# Side-chain changes in an antibody Fv directed at a PTS EIIA type-4 domain

The starting design was an antibody Fv modelled against a helix end and the adjoining loop of a PTS EIIA type-4 domain-containing protein from Bacillota. All structures and outcomes here were computed, and none was measured.

Target sequence: MRKFLLASHGRFAEGIYDSLCMIMGKQYNVSTICAYVDPTVDLKQQIKAALEHYEENEEVIIITDIFGGSINNEFMNISKQCHIHLISGLNLPLLIELISTQTSENSTEQWLEQTISLSKDAIQYCNNKMNILETSGDDF

Starting design: VH: QITLKESGPTLVKPTQTLTLTCTVSGFDVDYVAFHWIRQPPGKALEWLGVINIFGFKFYNAAFMSRLTITKDNSKNQVVLTMNNMDPVDTATYYCARTDPEHLDFEYWGQGTLVTVSS VL: DIQMTQSPSSLSASVGDRVTITCKASQDILEGVAWYQQKPGKAPKLLIYDADNLATGVPDRFSGSGYGTDFTFTISSLQPEDIATYFCQQGVIYPFTFGQGTKLEIK

In silico complex, binder last:
């Protein structure tokens, strides 16, 4: 079973996990890191504690909020030494697609690249879609 | 207080479409996810699908081509439609809801037996 | 789909006995198993969720344990009202799947 770790500045990771569960039910293989919520907690220690829950033979997909932010950079450094898969740009369409296709027989790299590509199309300027529908002239 | 009750035909002929209605009371249909689950006589329960609080639907692939789940908020009802019924579809059909805290089937309807035969 | 295999398929025991039923998942489901009691002509009743948590209003003679693929359900002291079929369910990945059941009878 693949494992997922969502990591964010503030409580975004908890919030998007809540939304995921409302849509798809409880996700037992998804964990969260909400960084900078408690100023007494060191980020590196928080990440280390979260990763200690995984076995060496487990495949872990890590999804951070912002590419190049402090959390993302810490995981990029860790990925040099561990078998982890790192994605940035955490959003709900991406997360839903990953969870719904997590049993894919494709290699993890192929699965992740395909899923990321599909999820980008979920970000739309919806007013343009209304204009397209009006000009198409479809009959009802 | 919280009740779910399945209603619909008890006898359906092969190839016909089954429509079952789950009427709920004691809560608003918009605040929980609803599942349909069936049990063939003497056999294990089979999960059919779910409609969540936002109207997203997830179906068991084995039934996906002939299965539809919808909600009617004005009547506080959840509806199962299953096309092209076959004698192997003879079962007791349950509606059930998950609780946001438990996310397991804590509340079930009493079930309705649907027999598919000529 | 995740297969849930129960053992035994039927069981006969005396009042006061300790009863144990096992459930094996075809793949790792962490703690994501629930246990149900079903009496003839009735809907299932949730007893245990997330492998080892007792559902509200369920007597404490019922318990569960396990993680990963191997799960155990226990009745510590069998009572006459416990005559039923018991089954496990995984709630981790759609489609949710159920064990074939264990029919429990009193000697």
């Amino acid at each position: 079973m693949r494992k997922f770790l969502l990591a964010s500045h503030g409580r975004f990771a908890e919030g998007i996990y809540d939304s995921l569960c409302m849509i798809m039910g409880k996700q037992y293989n998804v964990s969260t890191i909400c960084a900078y919520v408690d100023p007494t907690v060191d980020l590196k220690q928080q990440i280390k504690a979260a990763l200690e829950h995984y076995e060496e033979n487990e495949e872990v997909i890590i999804i951070t909020d912002i590419f190049g932010g402090s959390i993302n950079n810490e995981f990029m450094n860790i990925s040099k030494q561990c078998h982890i898969h790192l994605i940035s740009g955490l959003n709900l369409p991406l997360l839903i697609e990953l969870i719904s296709t997590q049993t894919s027989e494709n290699s993890t790299e192929q699965w992740l690249e395909q899923t990321i590509s599909l999820s980008k199309d979920a970000i739309q300027y919806c007013n343009n879609k209304m204009n397209i529908l009006e000009t198409s002239g479809d009959d009802f | 207080q919280i009740t779910l009750k399945e209603s619909g035909p008890t006898l359906v002929k092969p190839t016909q479409t089954l429509t079952l209605t789950c009427t709920v009371s004691g809560f608003d249909v918009d605040y929980v996810a609803f599942h349909w689950i069936r049990q063939p006589p003497g056999k294990a329960l089979e999960w059919l699908g779910v409609i969540n609080i936002f109207g997203f639907k997830f179906y068991n692939a084995a039934f996906m081509s002939r299965l539809t789940i919808t909600k009617d908020n004005s009547k506080n009802q959840v509806v199962l439609t299953m096309n092209n019924m076959d004698p192997v579809d003879t079962a007791t059909y349950y509606c059930a809801r998950t609780d946001p805290e438990h996310l397991d089937f804590e509340y079930w309807g009493q079930g309705t037996l649907v027999t598919v035969s000529s | 789909d995740i297969q849930m295999t129960q053992s035994p398929s039927s069981l006969s025991a005396s009042v006061g006995d300790r009863v144990t039923i096992t459930c094996k998942a075809s793949q790792d489901i962490l703690e994501g198993v629930a246990w149900y009691q079903q009496k003839p002509g009735k809907a299932p009743k949730l007893l245990i969720y997330d492998a080892d948590n007792l559902a509200t209003g369920v007597p404490d003679r019922f318990s569960g344990s396990g993680y990963g693929t191997d799960f155990t359900f226990t009745i510590s002291s069998l009572q006459p009202e416990d005559i039923a079929t018991y089954f496990c369910q995984q709630g981790v990945i759609y489609p949710f799947t159920f064990g074939q059941g264990t029919k429990l009878e009193i000697k």

The prefixes H: and L: mark the binder's heavy and light chains, and unprefixed residues belong to the target. Numbering is sequential along each chain.

In CDR-H2, H:Ile53, H:Phe54, H:Phe56 and H:Phe58 covered the target's hydrophobic run of Met22, Ile23 and Met24, while H:Leu103 lay against Gly25 and Lys26. The light chain gathered around Tyr28 and reached Met1.

## Step 1. L:Ile29 and L:Asp50

Tryptophan in place of both L:Ile29 and L:Asp50 reduced predicted binding. L:Ile29 had only grazed Met1, but L:Asp50 in CDR-L2 had formed a salt bridge with Lys26 and a hydrogen bond to Tyr28. The variant could not be placed reliably. Either the lost carboxylate or the added bulk may have been responsible.

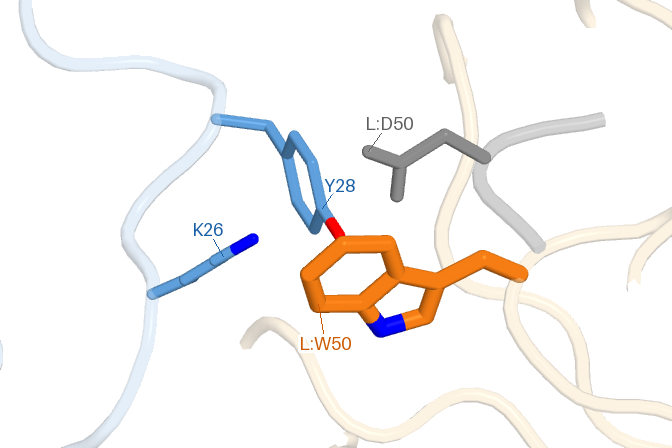
Tryptophan (orange) in place of L:Asp50 (gray), with target Lys26 and Tyr28 (blue). Each close-up shows one of several predicted models, with close polar atoms joined by dashes; the description keeps to bonds found in a majority of the models.

## Step 2. H:Phe56 and L:Glu31

With leucine in place of H:Phe56 and aspartate in place of L:Glu31, the predicted effect was negative. The original residues had rested on Ile23 and Tyr28, respectively. Both replacements were shorter and may have fallen short of those partners, though no dependable pose emerged.

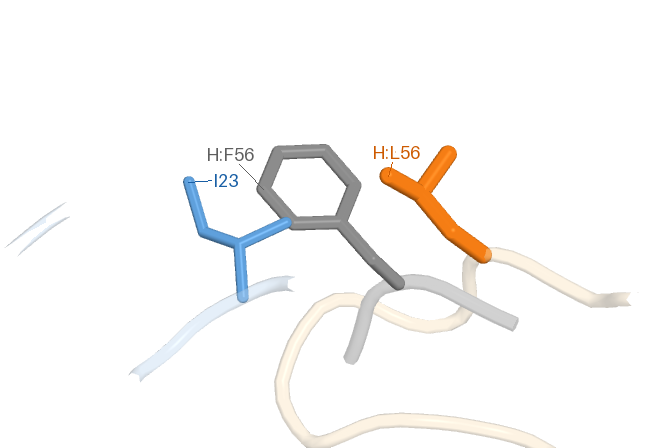
Leucine in place of H:Phe56, beside target Ile23.

## Step 3. L:Val92 and L:Ile93

Predicted binding was reduced by leucine in place of both L:Val92 and L:Ile93. In CDR-L3, the valine had contacted Met1 and Tyr28, while the isoleucine had brushed Met1, Gln102 and Thr103. The new arrangement was uncertain, but since hydrophobic character was retained, side-chain shape may have mattered.

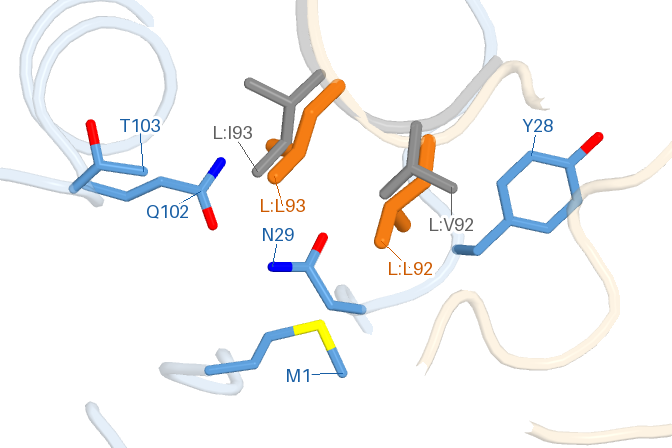
Leucines in place of L:Val92 and L:Ile93, near target Met1, Tyr28, Gln102 and Thr103.

## Step 4. H:Ile53 and L:Glu31

Leucine in place of H:Ile53, with tyrosine in place of L:Glu31, had a negative predicted effect. The isoleucine had lain against Met22 and the glutamate against Tyr28. Altered branching or the exchange of an acid for a ring could have spoiled the fit, but the modelled complex was too uncertain to say.

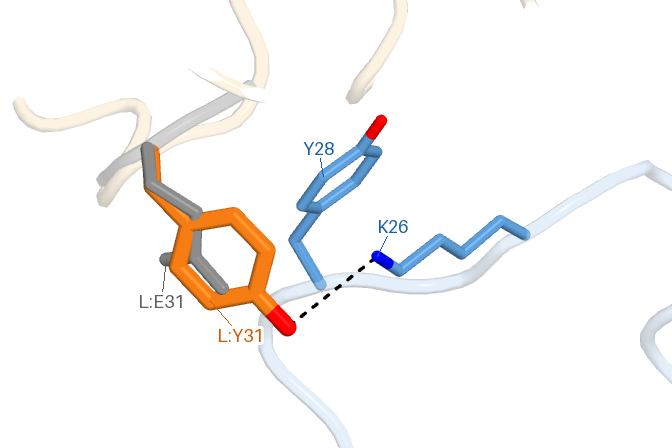
Tyrosine in place of L:Glu31, with target Lys26 and Tyr28.

## Step 5. H:Asp104 and L:Val92

Glycine in place of H:Asp104 and leucine in place of L:Val92 reduced predicted binding. The aspartate had made no consistent target contact, and the variant had no well-defined pose. Together with step 3, this suggested that leucine fitted poorly beside Met1 and Tyr28, although glycine could also have loosened CDR-H3.

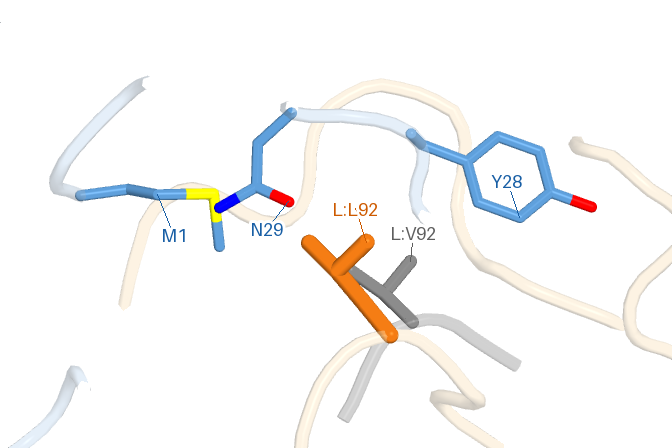
Leucine in place of L:Val92, with target Met1, Tyr28 and Asn29.

## Step 6. H:Phe58 and H:Asp104

The predicted effect of tyrosine in place of both H:Phe58 and H:Asp104 was negative. Of the two, only H:Phe58 had steadily touched the target, at Met24. A hydroxyl may have been costly to bury there, or a new ring may have crowded CDR-H3. No trustworthy structure separated these possibilities.

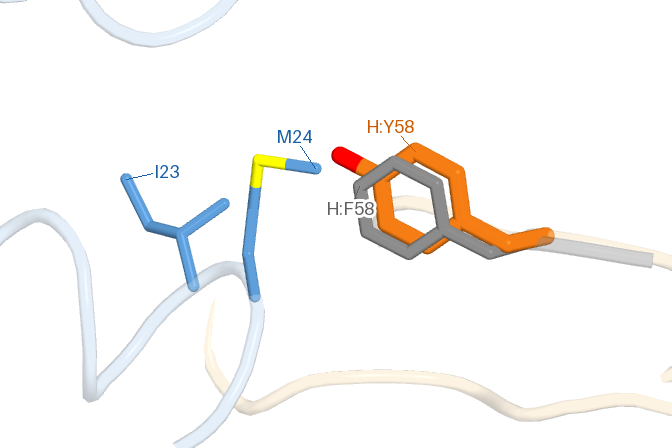
Tyrosine in place of H:Phe58, overlaid on the earlier design's pose near target Ile23 and Met24.

## Step 7. H:Asn52 and L:Leu30

Serine in place of H:Asn52 and threonine in place of L:Leu30 left predicted binding essentially unchanged, and the incumbent stayed. The asparagine had hydrogen-bonded to the Ile23 backbone, and the leucine had touched Met1, Lys3, Tyr28 and Asn29. The variant's placement was unresolved, so contacts did not explain this tolerance.

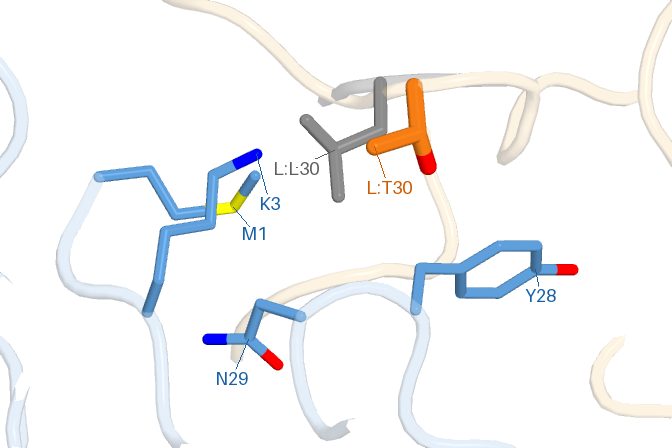
Threonine in place of L:Leu30, with target Met1, Lys3, Tyr28 and Asn29.

## Step 8. H:Phe58 and L:Asp28

With tryptophan in place of H:Phe58 and tyrosine in place of L:Asp28, predicted binding was reduced. The aspartate had sat near the like-charged Glu58. Any relief from removing that charge may have been outweighed by bulk, there or against Met24, but the new geometry was unreliable. The starting design remained the incumbent.

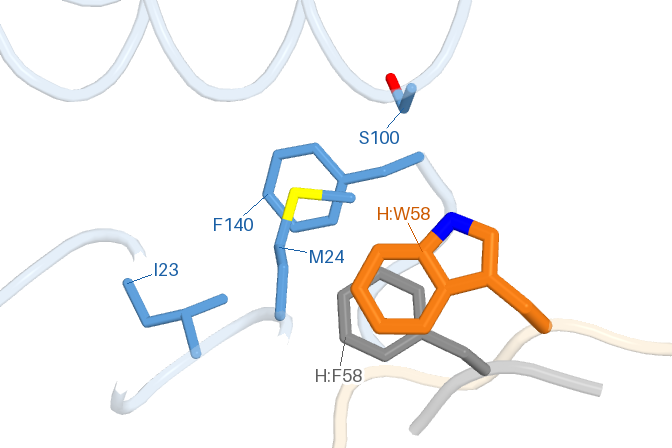
Tryptophan in place of H:Phe58, with target Ile23, Met24, Ser100 and Phe140.

## Step 9. H:Glu101 and L:Gly91

Lysine in place of H:Glu101 and isoleucine in place of L:Gly91 improved predicted binding, and both were carried forward. The CDR-H3 glutamate had lacked a steady partner. Lysine formed a salt bridge with Asp18, lay along Cys21 and Met22, and shared a backbone hydrogen bond with Lys26. L:Ile91 pressed against Tyr28, which glycine had scarcely reached, while H:Leu103 lost its contact with Lys26.

A long, positively charged side chain plausibly suited a helix offering an acid beside hydrophobic residues. Fuller packing around Tyr28 may also have contributed.

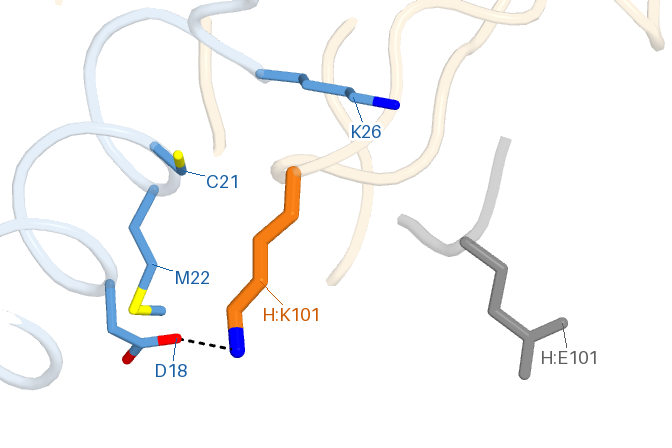
Lysine in place of H:Glu101, with the old binder overlaid on the new pose near target Asp18, Cys21, Met22 and Lys26.

## Step 10. H:Phe54 and L:Leu30

Isoleucine in place of both H:Phe54 and L:Leu30 had a positive predicted effect, giving a new incumbent. H:Ile54 kept the contact with Ile23 but gave up Met22, which H:Ile53 picked up. L:Ile30 retained Met1, Tyr28 and Asn29 and recovered Lys3, which the leucine no longer reached. H:Lys101 lost its Cys21 contact and its backbone bond to Lys26. A β-branched shape may have fitted one or both sites well enough to offset those losses.

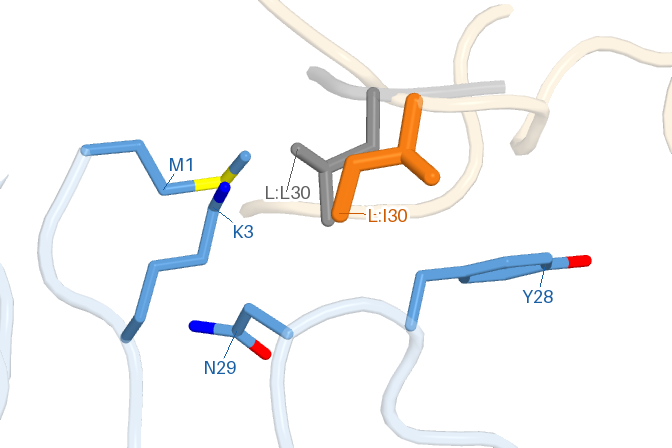
Isoleucine in place of L:Leu30, with target Met1, Lys3, Tyr28 and Asn29.

## Step 11. H:Ile53 and H:Ile54

Predicted binding was reduced with valine in place of H:Ile53 and tyrosine in place of H:Ile54. Valine lost the contacts with Met22 and Ile23, and tyrosine met Met22 instead of Ile23. H:Phe56 returned to Ile23 and H:Lys101 regained Cys21 and Lys26, but this apparently did not make up for the lost aliphatic packing.

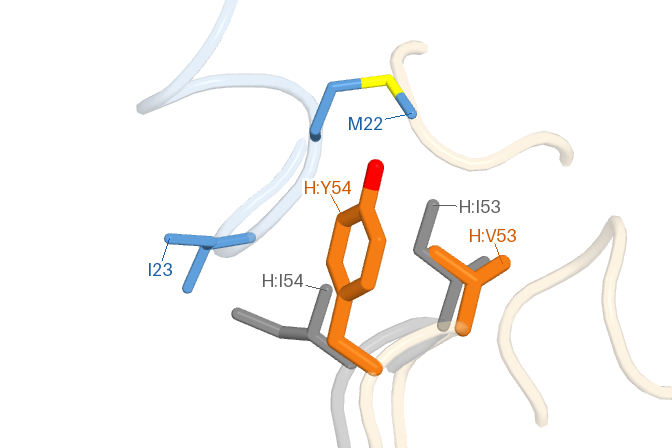
Valine in place of H:Ile53 and tyrosine in place of H:Ile54, with the old binder overlaid on the new pose near target Met22 and Ile23.

## Step 12. L:Ile30 and L:Glu31

For proline in place of L:Ile30 and aspartate in place of L:Glu31, the predicted effect was negative. Proline held Met1 and Tyr28 but lost Lys3 and Asn29. Aspartate stayed on Tyr28 and gained a salt bridge with Lys26, and H:Lys101 recovered its backbone bond to that residue. Proline's shorter reach or its constraint on CDR-L1 may have outweighed these gains, although the aspartate had also been present in step 2.

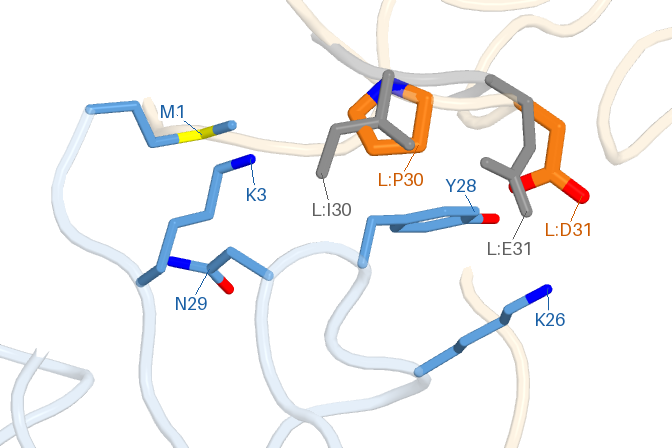
Proline in place of L:Ile30 and aspartate in place of L:Glu31, with target Met1, Lys3, Lys26, Tyr28 and Asn29.

## Step 13. H:Ile54 and H:Leu103

Leucine in place of H:Ile54 and glutamine in place of H:Leu103 greatly improved predicted binding, and this variant became the incumbent. H:Leu103 had by then only skimmed Tyr28. Glutamine hydrogen-bonded to the backbones of Met24 and Lys26 and nestled against Gly25, Lys26 and Tyr28, while H:Leu54 stayed on Ile23. Elsewhere, H:Lys101 gained packing and a backbone bond with Cys21, L:Glu31 formed a salt bridge with Lys26, and H:Ile53 left Met22.

The amide probably satisfied polar groups in the target's backbone that leucine could not, although neither change was tested alone.

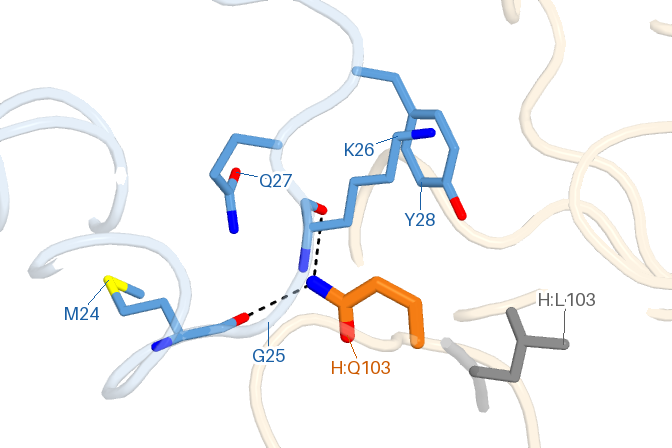
Glutamine in place of H:Leu103, with the old binder overlaid on the new pose along target Met24 to Tyr28.

## Step 14. L:Ala55 and L:Ile93

Predicted binding was about unchanged by histidine in place of L:Ala55 and leucine in place of L:Ile93, and neither was kept. The histidine, like the alanine, had no stable target contact. Leucine added Thr103 to the existing Met1 and Gln102 contacts, H:Pro100 lost Met22, and the H:Lys101 backbone bond moved from Cys21 to Lys26. These small exchanges may have cancelled out.

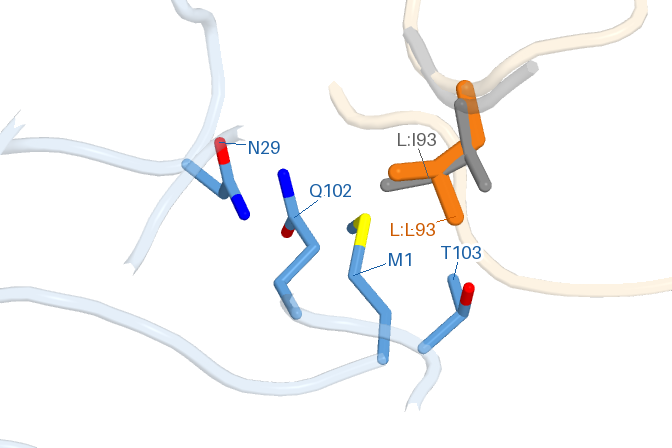
Leucine in place of L:Ile93, with target Met1, Asn29, Gln102 and Thr103.

## Step 15. H:Phe58 and L:Gly32

Threonine in place of H:Phe58 and leucine in place of L:Gly32 had a strongly negative predicted effect. The phenylalanine had covered Met24 and Ser100, and the glycine had lightly touched Tyr28. No credible pose was obtained. Threonine may have left a hydrophobic gap, and leucine may have crowded Tyr28.

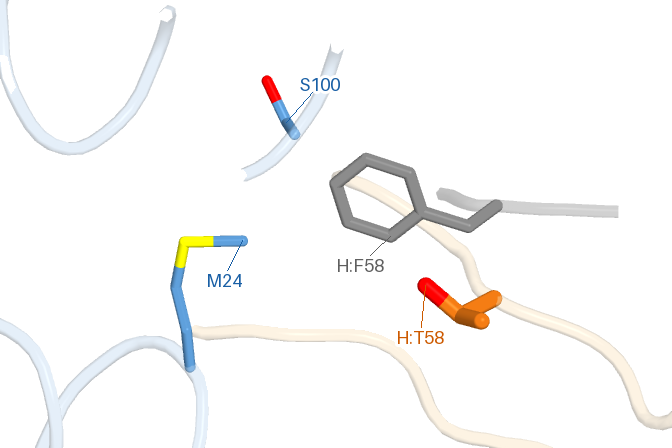
Threonine in place of H:Phe58, with target Met24 and Ser100.

## Step 16. H:Pro100 and L:Gly32

Leucine in place of both H:Pro100 and L:Gly32 sharply reduced predicted binding. The proline had rested on Met22 and may have braced CDR-H3, and the variant's orientation was again uncertain. The shared L:Leu32 was a plausible cause of both large losses, but it was never isolated.

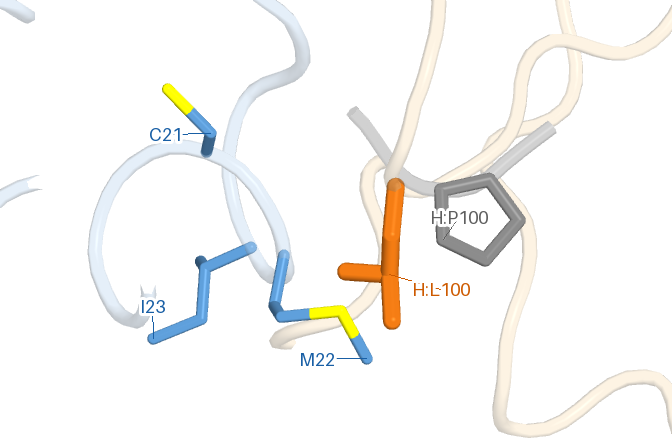
Leucine in place of H:Pro100, overlaid on the earlier design's pose near target Cys21, Met22 and Ile23.

## Final design and target preferences

The best design came from step 13, with predicted binding greatly improved over the start. It carried H:Leu54, H:Lys101, H:Gln103, L:Ile30 and L:Ile91.

Final design: VH: QITLKESGPTLVKPTQTLTLTCTVSGFDVDYVAFHWIRQPPGKALEWLGVINILGFKFYNAAFMSRLTITKDNSKNQVVLTMNNMDPVDTATYYCARTDPKHQDFEYWGQGTLVTVSS VL: DIQMTQSPSSLSASVGDRVTITCKASQDIIEGVAWYQQKPGKAPKLLIYDADNLATGVPDRFSGSGYGTDFTFTISSLQPEDIATYFCQQIVIYPFTFGQGTKLEIK

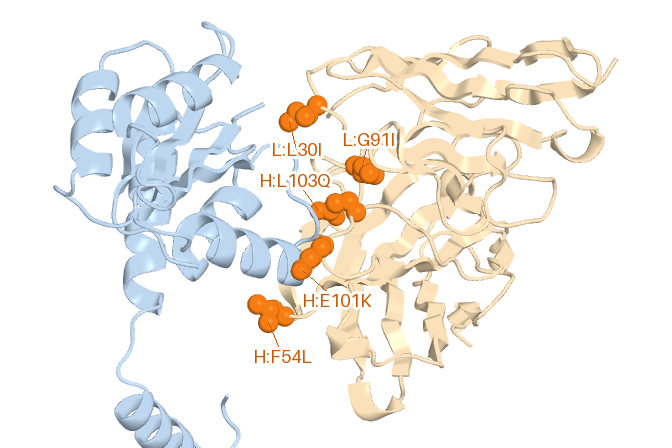
The final complex, with the target pale blue, the binder pale orange and side chains that differ from the start as orange spheres.

In CDR-H3, the predictions favored a long, positive side chain at H:101, facing Asp18, and an amide at H:103 to bond with the backbones of Met24 and Lys26. In CDR-H2, they favored aliphatic residues at H:53 and H:54 against Ile23, with phenylalanine retained at H:58 over Met24. In the light chain, they favored β-branched hydrophobic residues at L:30, L:91 and L:92 around Tyr28, with L:Glu31 and L:Asp50 pairing with Lys26.

Because changes came in pairs, the warnings were tentative. The predictions weighed most heavily against designs with leucine at L:32, which had also lost H:Phe58 or H:Pro100. They further disfavored designs with larger rings at H:58, valine and tyrosine at H:53 and H:54, proline at L:30, leucine at L:92, or aromatic residues in place of the acids near Lys26.